Substitutions in an antibody Fv against a HicA family toxin

The target was a bacterial addiction module toxin of the HicA family: MPSIPRRVIEASLLIKGFVKEDGTHHCYFHHEYKGKRTGSYTYTSHGSGFKEYDDNLLNQMKKQLRLKRFGEVRDLLKCPMTKDLYNEKLREDGLID

The starting Fv was: VH: QVQLVQSGAEVKKPGASVKVSCKAFGYTFTDHLIHWVRQAPGQGLEWVGWISPSSGRTKYAQKFQGRVTMTRDTSISTAYMELSRLRSDDTAVYYCARWENFGTSKALDVWGQGTMVTVSS VL: DIQMTQSPSSVSASVGDRVTIACRASQDILKYLNWYQQRPGKAPQLLIYAASSLHSGVPSRFSGSGSGTDFTLTINSLQPEDFATYYCQQTQDFPLTFGGGTKLEIK

In silico complex, binder last:
Amino acid sequence: MPSIPRRVIEASLLIKGFVKEDGTHHCYFHHEYKGKRTGSYTYTSHGSGFKEYDDNLLNQMKKQLRLKRFGEVRDLLKCPMTKDLYNEKLREDGLID
Amino acid sequence: QVQLVQSGAEVKKPGASVKVSCKAFGYTFTDHLIHWVRQAPGQGLEWVGWISPSSGRTKYAQKFQGRVTMTRDTSISTAYMELSRLRSDDTAVYYCARWENFGTSKALDVWGQGTMVTVSS
Amino acid sequence: DIQMTQSPSSVSASVGDRVTIACRASQDILKYLNWYQQRPGKAPQLLIYAASSLHSGVPSRFSGSGSGTDFTLTINSLQPEDFATYYCQQTQDFPLTFGGGTKLEIK
């Protein structure tokens, strides 16, 4: 599968209900629902070696994002998984109510 | 103070059903999932499932699917777990516990006192 | 399902000792691990969440560490009230699973 640019990942997370927490070496994105963190999160690295995210790097995000399948990681970080669809997946797993 | 108070001990025959109640005090009942966890005598802890008091959604461990039903009555802040077609290996203490969000993680922060269910012929 | 293996299954120690209990997950659970204490005849109580964060009211002699698959609970300066069984629990995925327990007996 084609790699996903870091800038696309970060923009998508913001649209999908994640809140950015920027640091020196990593940028953290914490999912929120009704103003509270849900426990789903991921991070991106600032270094020049992390401008593009291949399948191996994206798959490392799967457990952080509370997703079951690798395809869902790509659906969230690009399309077609919307903010509402992601919230419903978390709700089905008891991670939000 | 936050508290979960469960119904009293039950003695049942194989094939019967049991319904355990769990009444919440000191917090907004609909803000937290209620989990059910059991412990057979001298054994460890086993997750049974959870219920959302706000929506009524449930999730059950596969082992109990088809035999367990979790319900709630929000007007009295009470959750229920019913286990049917009882057998001797269902003998256990059944706990309810509140699911709390600590931000990046979740845990069972408040537990009921437990309800002993004994299944004997 | 994610299996949780605790060791040792039991340990005897004296008041004032340092005790370490291990918990291993069958797959990477990041830091989604809790520790519970169960005193005889009582319900479990939350000690530690997120592998290392102390729950409110838990004495500072308790600490947790680890990530991924290998975790430890440490009790510094063991006290008589610490006589209990300790369970780890993963919350990465359902079904939630507990370790088999470690019974701490005080000599």
């Amino acid at each position: 599968m084609p790699s996903i640019p870091r800038r696309v990942i970060e923009a998508s997370l913001l649209i999908k209900g994640f809140v950015k927490e920027d640091g020196t070496h990593h940028c953290y994105f914490h999912h929120e629902y009704k103003g509270k963190r849900t426990g789903s999160y991921t991070y991106t690295s600032h270094g020049s070696g992390f401008k593009e995210y291949d399948d191996n790097l994206l798959n490392q995000m799967k457990k952080q994002l509370r997703l079951k399948r690798f395809g869902e990681v790509r659906d969230l970080l690009k399309c077609p998984m919307t903010k509402d669809l992601y919230n419903e997946k978390l709700r089905e797993d008891g991670l939000i109510d | 103070q936050v508290q979960l108070v469960q119904s009293g001990a039950e003695v049942k025959k194989p094939g019967a059903s049991v319904k355990v109640s769990c009444k919440a005090f000191g917090y907004t009942f609909t803000d937290h999932l209620i989990h059910w966890v059991r412990q057979a005598p001298g054994q460890g802890l086993e997750w049974v499932g959870w219920i959302s008091p706000s929506s009524g959604r449930t999730k059950y461990a596969q082992k109990f699917q088809g035999r367990v039903t979790m319900t709630r009555d929000t007007s009295i802040s009470t959750a229920y777990m019913e286990l049917s077609r009882l057998r001797s290996d269902d003998t256990a203490v059944y706990y309810c516990a509140r699911w709390e969000n600590f931000g990046t993680s979740k845990a069972l922060d408040v537990w009921g006192q437990g309800t002993m269910v004994t299944v004997s012929s | 399902d994610i299996q949780m293996t605790q060791s040792p299954s039991s340990v005897s120690a004296s008041v004032g000792d340092r005790v370490t209990i291990a918990c291993r997950a069958s797959q990477d659970i990041l830091k989604y691990l809790n520790w519970y204490q169960q005193r005889p005849g009582k319900a479990p109580q939350l000690l530690i969440y997120a592998a290392s964060s102390l729950h409110s009211g838990v004495p500072s002699r308790f600490s947790g560490s680890g990530s991924g698959t290998d975790f430890t609970l440490t009790i510094n300066s063991l006290q008589p009230e610490d006589f209990a069984t300790y369970y780890c629990q993963q919350t990465q995925d359902f079904p939630l699973t507990f370790g088999g327990g470690t019974k701490l007996e005080i000599k």

All structures and outcomes here were computed from predicted models of the binding interface, and none was measured.

The first step made four substitutions in the light chain (LC; binder residues carry LC or, for the heavy chain, HC, and are numbered sequentially): Asp28Ser, Leu30His, Thr91Asp and Phe94Leu. LC Asp28 had touched target Lys63, and LC Leu30 both Lys63 and Gln64, while the LC Thr91 backbone bonded to Arg66 and LC Phe94 lay against Asp93. Introduced into the starting design, the set produced a large loss in predicted binding. No reliable complex emerged, so no single substitution could be blamed, and the start remained the parent.

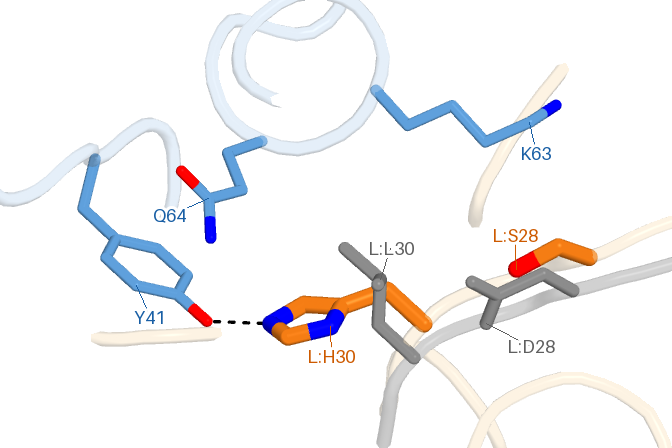
LC Leu30His and Asp28Ser are shown with old side chains in gray, new ones in orange, and target Tyr41, Lys63 and Gln64 in blue. The close-ups each come from a single predicted structure, whose polar contacts are dashed; the text counts only contacts that most of the models share.

Step two was LC Phe94Tyr alone, in CDR-L3, where the ring had rested on target Asp93. The prediction was enhanced binding, and this variant became the parent. Tyrosine kept the packing and added a hydrogen bond to the Asp93 backbone. Its hydroxyl probably satisfied a main-chain polar group that phenylalanine could only sit beside.

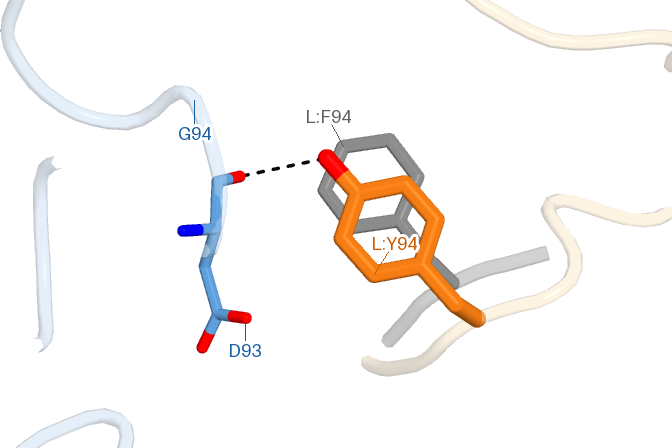
LC Phe94Tyr is shown beside target Asp93 and Gly94.

Step three combined HC Lys59Glu and Gly103Ala with LC Leu30Phe and Tyr94Glu. HC Lys59 had formed a salt bridge with target Asp93, also the partner of LC Tyr94. HC Gly103 bonded backbone to backbone with Gly39, and LC Leu30 covered Lys63 and Gln64. The modelled interaction suffered badly, and the parent stayed. The variant could not be placed with confidence, plausibly because two new carboxylates would face the acidic Asp93.

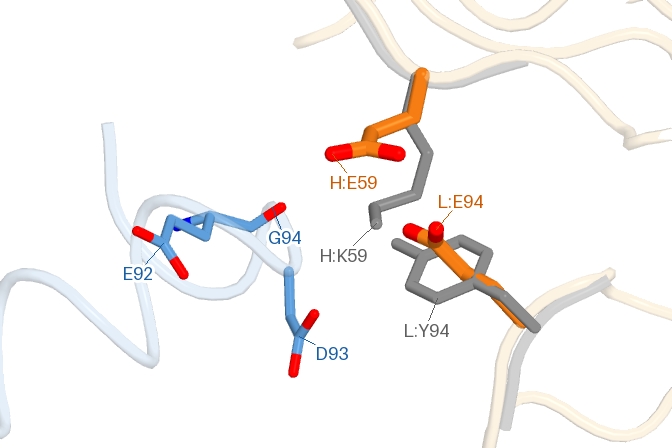
LC Tyr94Glu and HC Lys59Glu are overlaid on the parent's pose near target Glu92, Asp93 and Gly94.

Step four made HC Thr104Asp and Lys106Tyr in CDR-H3, with LC Thr91Ile and Asp93Glu. HC Thr104 had grazed target Gly39, and HC Lys106 bonded to the Thr38 backbone and lay on Leu95. LC Thr91 held Arg66 through its backbone, and LC Asp93 paired with Lys68. The variant was expected to bind more strongly than the parent, and all four substitutions were carried forward.

HC Tyr106 now hydrogen bonded to the backbone of target Thr38, Gly39 and Ser40 and packed against Thr38, Gly39 and Leu95. HC Asp104 met Tyr41, LC Ile91 kept the backbone bond, and LC Glu93 had no stable partner. Elsewhere, HC Asn101 gained a bond to the Thr38 backbone, LC Asp28 a salt bridge to Lys63, and LC Leu30 contact with Gln60, while HC Trp99, HC Gly103 and LC Tyr32 lost bonds to the target backbone. Tyrosine seemed well suited to an exposed loop backbone beside a leucine, though this step did not isolate its contribution.

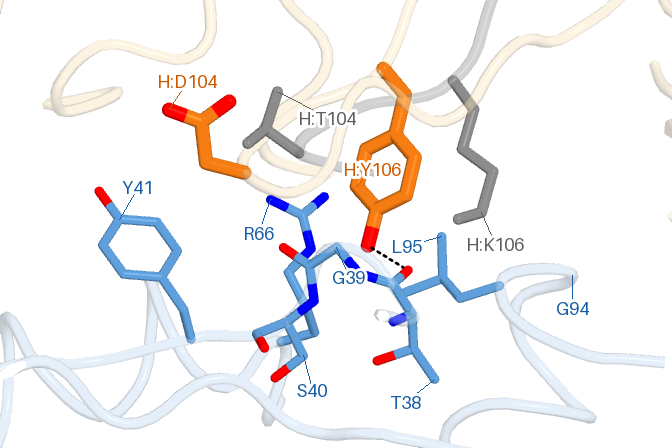
HC Lys106Tyr and Thr104Asp are shown with target Thr38 through Tyr41 and Leu95.

Step five paired HC Gly103Ser with LC Leu30Trp. The glycine had only brushed target His30, Arg37 and Gly39, whereas the leucine sat on the helical residues Gln60, Lys63 and Gln64. Next to the parent, the variant was predicted to bind far worse and was dropped. It gave no dependable structure. The indole may have been too bulky for that helix face, or CDR-H3 may have needed glycine's flexibility.

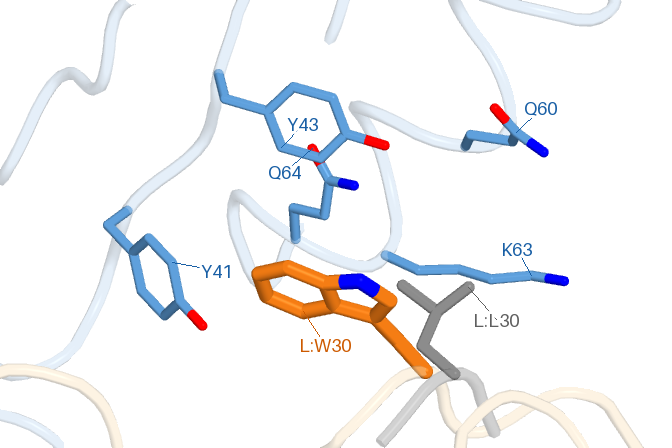
LC Leu30Trp is shown near target Gln60, Lys63 and Gln64.

Step six brought HC Leu33Asp, Asn101Asp and Gly103Ala together with LC Gln92Asp. HC Leu33 had covered target Gly94, HC Asn101 bonded to the Arg37 and Thr38 backbone, and HC Gly103 skirted the same loop. LC Gln92 contacted Lys63 and Arg66. The computed verdict was strongly detrimental, leaving the parent in place. No binding mode was trustworthy, but stripping water from three new carboxylates would probably have been costly.

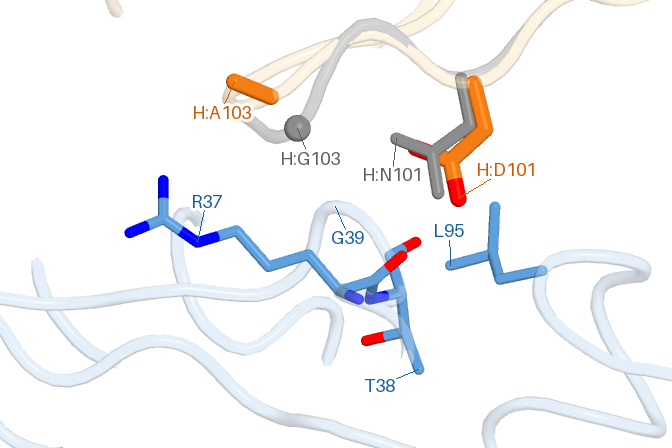
HC Asn101Asp and Gly103Ala are overlaid on the parent's pose by target Arg37, Thr38 and Gly39.

Step seven was HC Tyr106Thr alone, replacing the ring that spanned the target's Thr38 to Ser40 loop and Leu95. Put into the parent, it produced a large loss in predicted binding and was not kept. The complex was no longer well defined. Threonine retained a hydroxyl but probably lacked the reach that both tyrosine and the original lysine had.

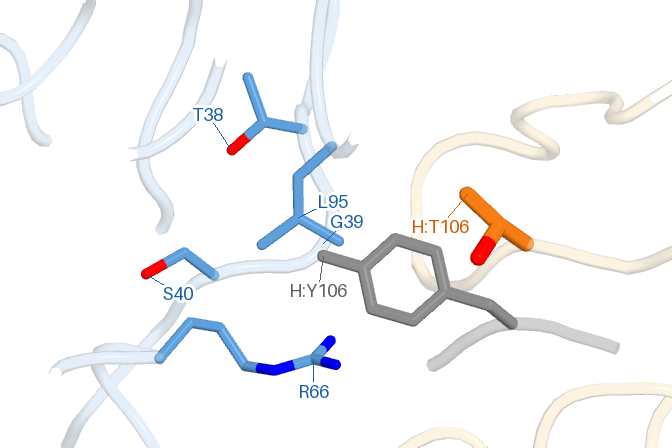
HC Tyr106Thr is shown with target Thr38, Gly39, Ser40 and Leu95.

Step eight joined HC Asp104Asn to LC Leu30Gln, Tyr32Asn and Gln92Tyr. HC Asp104 had leaned on target Tyr41, and the three LC residues between them contacted Gln60, Lys63, Gln64 and Arg66. The prediction called for sharply reduced binding, so the parent stood. Contacts could not be read reliably, although trading leucine and tyrosine for amides may have removed useful packing against the helix.

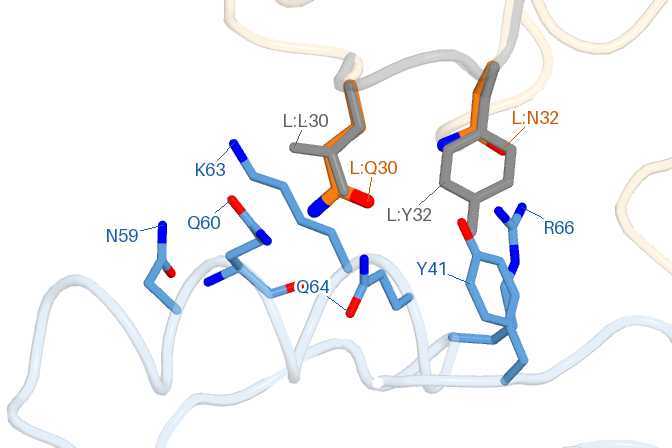
LC Leu30Gln and Tyr32Asn are overlaid on the parent's pose near target Gln60, Lys63 and Gln64.

Step nine made HC Trp50Ser and Asn101Glu. The CDR-H2 tryptophan had lain over target Asp93 and Gly94, and the asparagine bonded to the backbone of Arg37 and Thr38. The predicted interaction suffered severely, and the pair was discarded. The Fv found no convincing position. Serine could have left a cavity, and glutamate could not donate hydrogen bonds as an amide does.

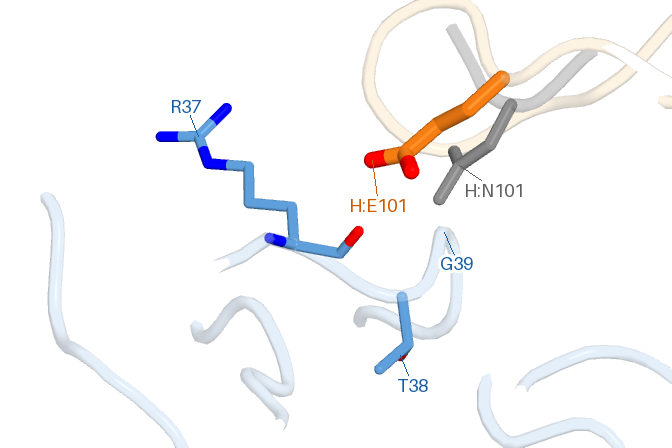
HC Asn101Glu is overlaid on the parent's pose beside target Arg37, Thr38 and Gly39.

Step ten combined HC Ser54Gly, Trp99Gln and Tyr106Arg with LC Tyr32Leu. HC Ser54 had made glancing contact with target Asp97, as had HC Trp99 with Gly94 and Leu95. HC Tyr106 held the Thr38 loop, and LC Tyr32 rested on Gln64. This variant was expected to bind much more weakly than the parent and went no further. Its placement was uncertain, with the loss of three aromatic rings one plausible cause.

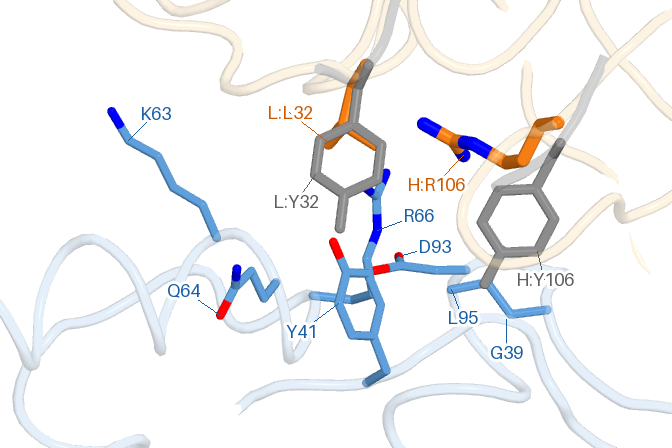
HC Tyr106Arg and LC Tyr32Leu are overlaid on the parent's pose near target Gly39, Gln64, Arg66 and Leu95.

Step eleven paired HC Arg57Gly with LC Tyr32Asp. The arginine had formed a salt bridge with target Glu88 and lain along Arg91 and Glu92, while the tyrosine touched Gln64. Beside the parent, the variant bound far worse in the prediction and was set aside. HC Gly57 made no lasting contact. LC Asp32 gained a salt bridge to Arg66, and LC Gln92 a bond to the Lys63 backbone, but LC Asp28 lost its bridge to Lys63, LC Lys31 its packing on Tyr41, and LC Ile91 its bond to Arg66. The new charge pair apparently could not repay these losses.

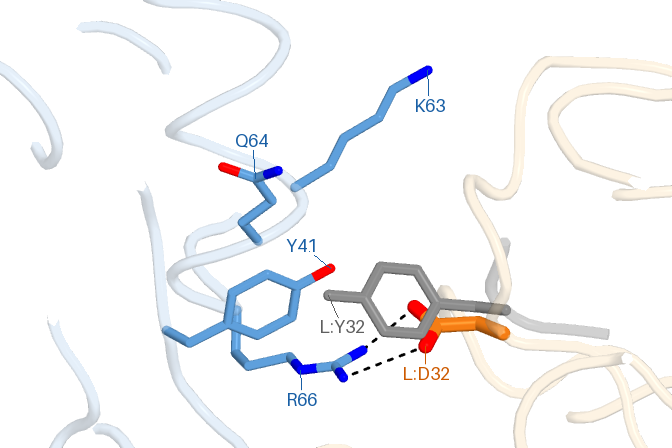
LC Tyr32Asp is shown with target Tyr41, Lys63, Gln64 and Arg66.

Step twelve made HC Ser105Phe and Tyr106Phe with LC Tyr32Arg and Gln92Arg. HC Ser105 had scarcely reached target Gly39, in the loop held by HC Tyr106. LC Tyr32 met Gln64, and LC Gln92 met Lys63 and Arg66. The set was computed to be highly detrimental and was rejected. No credible complex formed. Phenylalanine lacked the hydroxyl for bonding to the loop, and the arginines may have been repelled by Lys63 and Arg66.

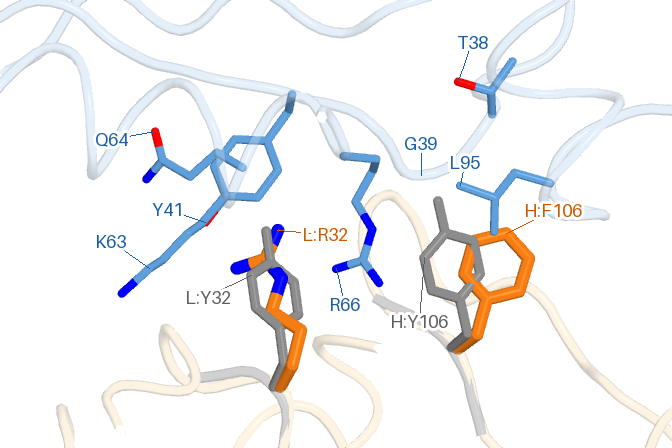
HC Tyr106Phe and LC Tyr32Arg are overlaid on the parent's pose near target Thr38, Gly39, Lys63 and Arg66.

Step thirteen combined HC Arg57Lys, Asn101Thr and Tyr106Gln with LC Lys31Met. HC Arg57 had engaged target Glu88, Arg91 and Glu92, HC Asn101 and HC Tyr106 shared the backbone from Arg37 to Ser40, and LC Lys31 lay on Tyr41. Introduced together, they produced a steep loss in modelled binding, and the parent was retained. The binding mode was unresolved, perhaps because both side chains holding that loop changed at once.

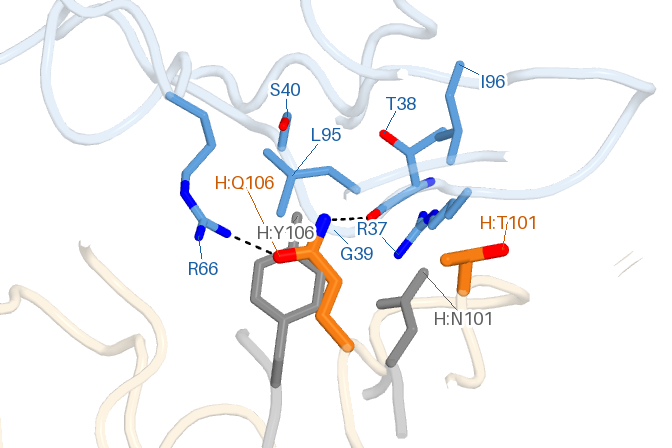
HC Tyr106Gln and Asn101Thr are shown with target Arg37 through Ser40 and Leu95.

Step fourteen was HC Tyr106Asp alone, again at the contact with the target's Thr38 loop and Leu95. The prediction was greatly reduced binding, so tyrosine stayed. The variant had no reliable fit. Like threonine, aspartate was probably too short, and its charge would have suited neither backbone carbonyls nor a leucine.

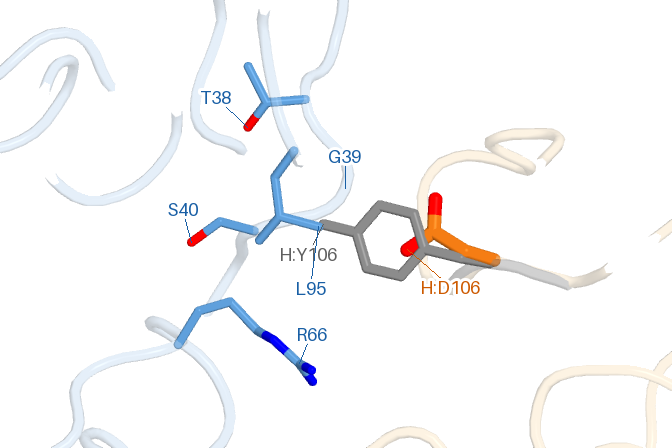
HC Tyr106Asp is overlaid on the parent's pose by target Thr38, Gly39, Ser40 and Leu95.

Step fifteen paired HC Ser52Gln in CDR-H2 with HC Trp99Phe in CDR-H3. In the parent, the serine had no persistent partner, and the tryptophan only skimmed target Gly94 and Leu95. The predicted interaction benefited, and this variant became the parent. HC Gln52 bonded to the Ile96 backbone and packed against Asp97, while HC Phe99 settled on Leu95. The longer amide probably reached the target's C-terminal tail more easily, and the smaller ring may have fitted better, but neither was tested alone.

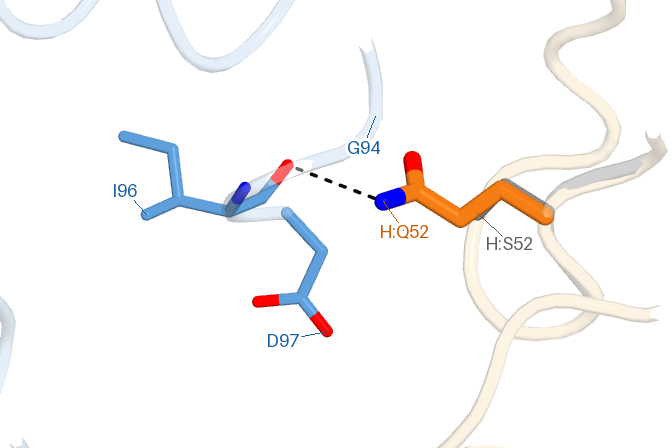
HC Ser52Gln is shown with target Gly94, Ile96 and Asp97.

Step sixteen joined HC Lys59Asn to LC Lys31Val, Gln92Tyr and Tyr94Arg. HC Lys59 and LC Tyr94 had both held target Asp93, LC Lys31 grazed Tyr41, and LC Gln92 bonded to Lys63 and Arg66. Much weaker binding than the parent's was predicted, and the set was not adopted. HC Asn59 and LC Val31 had no stable contacts, and LC Tyr92 lost the bond to the Lys63 backbone. LC Arg94 bridged to Asp93 but sat near the like-charged Lys68. Other HC contacts shifted both ways, with HC Arg57 regaining Glu88 and HC Asp104 leaving Tyr41. Arginine may have been a poor replacement for the lysine and tyrosine around Asp93.

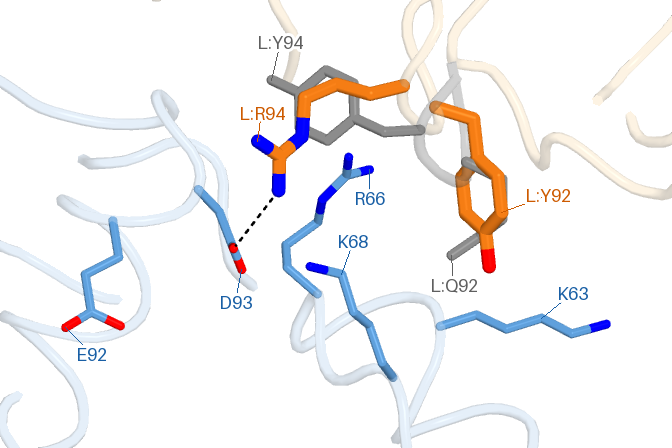
LC Gln92Tyr and Tyr94Arg are shown with target Lys63, Arg66, Lys68 and Asp93.

The best design came from step fifteen and was predicted to bind far better than the start, with a confidently modelled interface. It carried HC Ser52Gln, Trp99Phe, Thr104Asp and Lys106Tyr, and LC Thr91Ile, Asp93Glu and Phe94Tyr.

Its sequence was: VH: QVQLVQSGAEVKKPGASVKVSCKAFGYTFTDHLIHWVRQAPGQGLEWVGWIQPSSGRTKYAQKFQGRVTMTRDTSISTAYMELSRLRSDDTAVYYCARFENFGDSYALDVWGQGTMVTVSS VL: DIQMTQSPSSVSASVGDRVTIACRASQDILKYLNWYQQRPGKAPQLLIYAASSLHSGVPSRFSGSGSGTDFTLTINSLQPEDFATYYCQQIQEYPLTFGGGTKLEIK

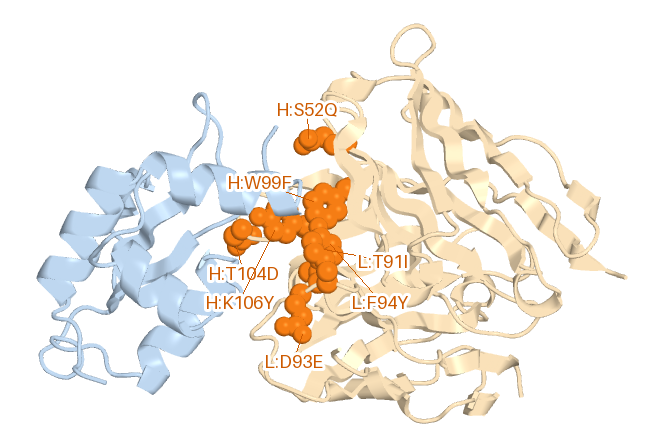
The final complex is shown with the target in pale blue, the binder in pale orange, and side chains that differ from the start as orange spheres.

The predictions favored a binder that hydrogen bonded to the target's exposed backbone while packing beside it. The clearest cases, each tested by single substitution, were tyrosine at HC 106, between the Thr38 loop and Leu95, and tyrosine at LC 94, on Asp93. Support for the other positions came only from combined changes. The target's Arg37 to Tyr41 stretch appeared to suit an amide at HC 101 and glycine at HC 103. Its C-terminal region suited nonpolar packing from HC Leu33, HC Trp50 and HC Phe99, a long amide at HC 52, and a positive charge at HC 59. The Gln60 to Arg66 surface suited LC Leu30, LC Tyr32 and LC Gln92, with an acid at LC 28 for Lys63. The models argued against short side chains at HC 106 and, less directly, against acids facing target Asp93, added arginines near Lys63, Arg66 or Lys68, and giving up established packing for a new salt bridge.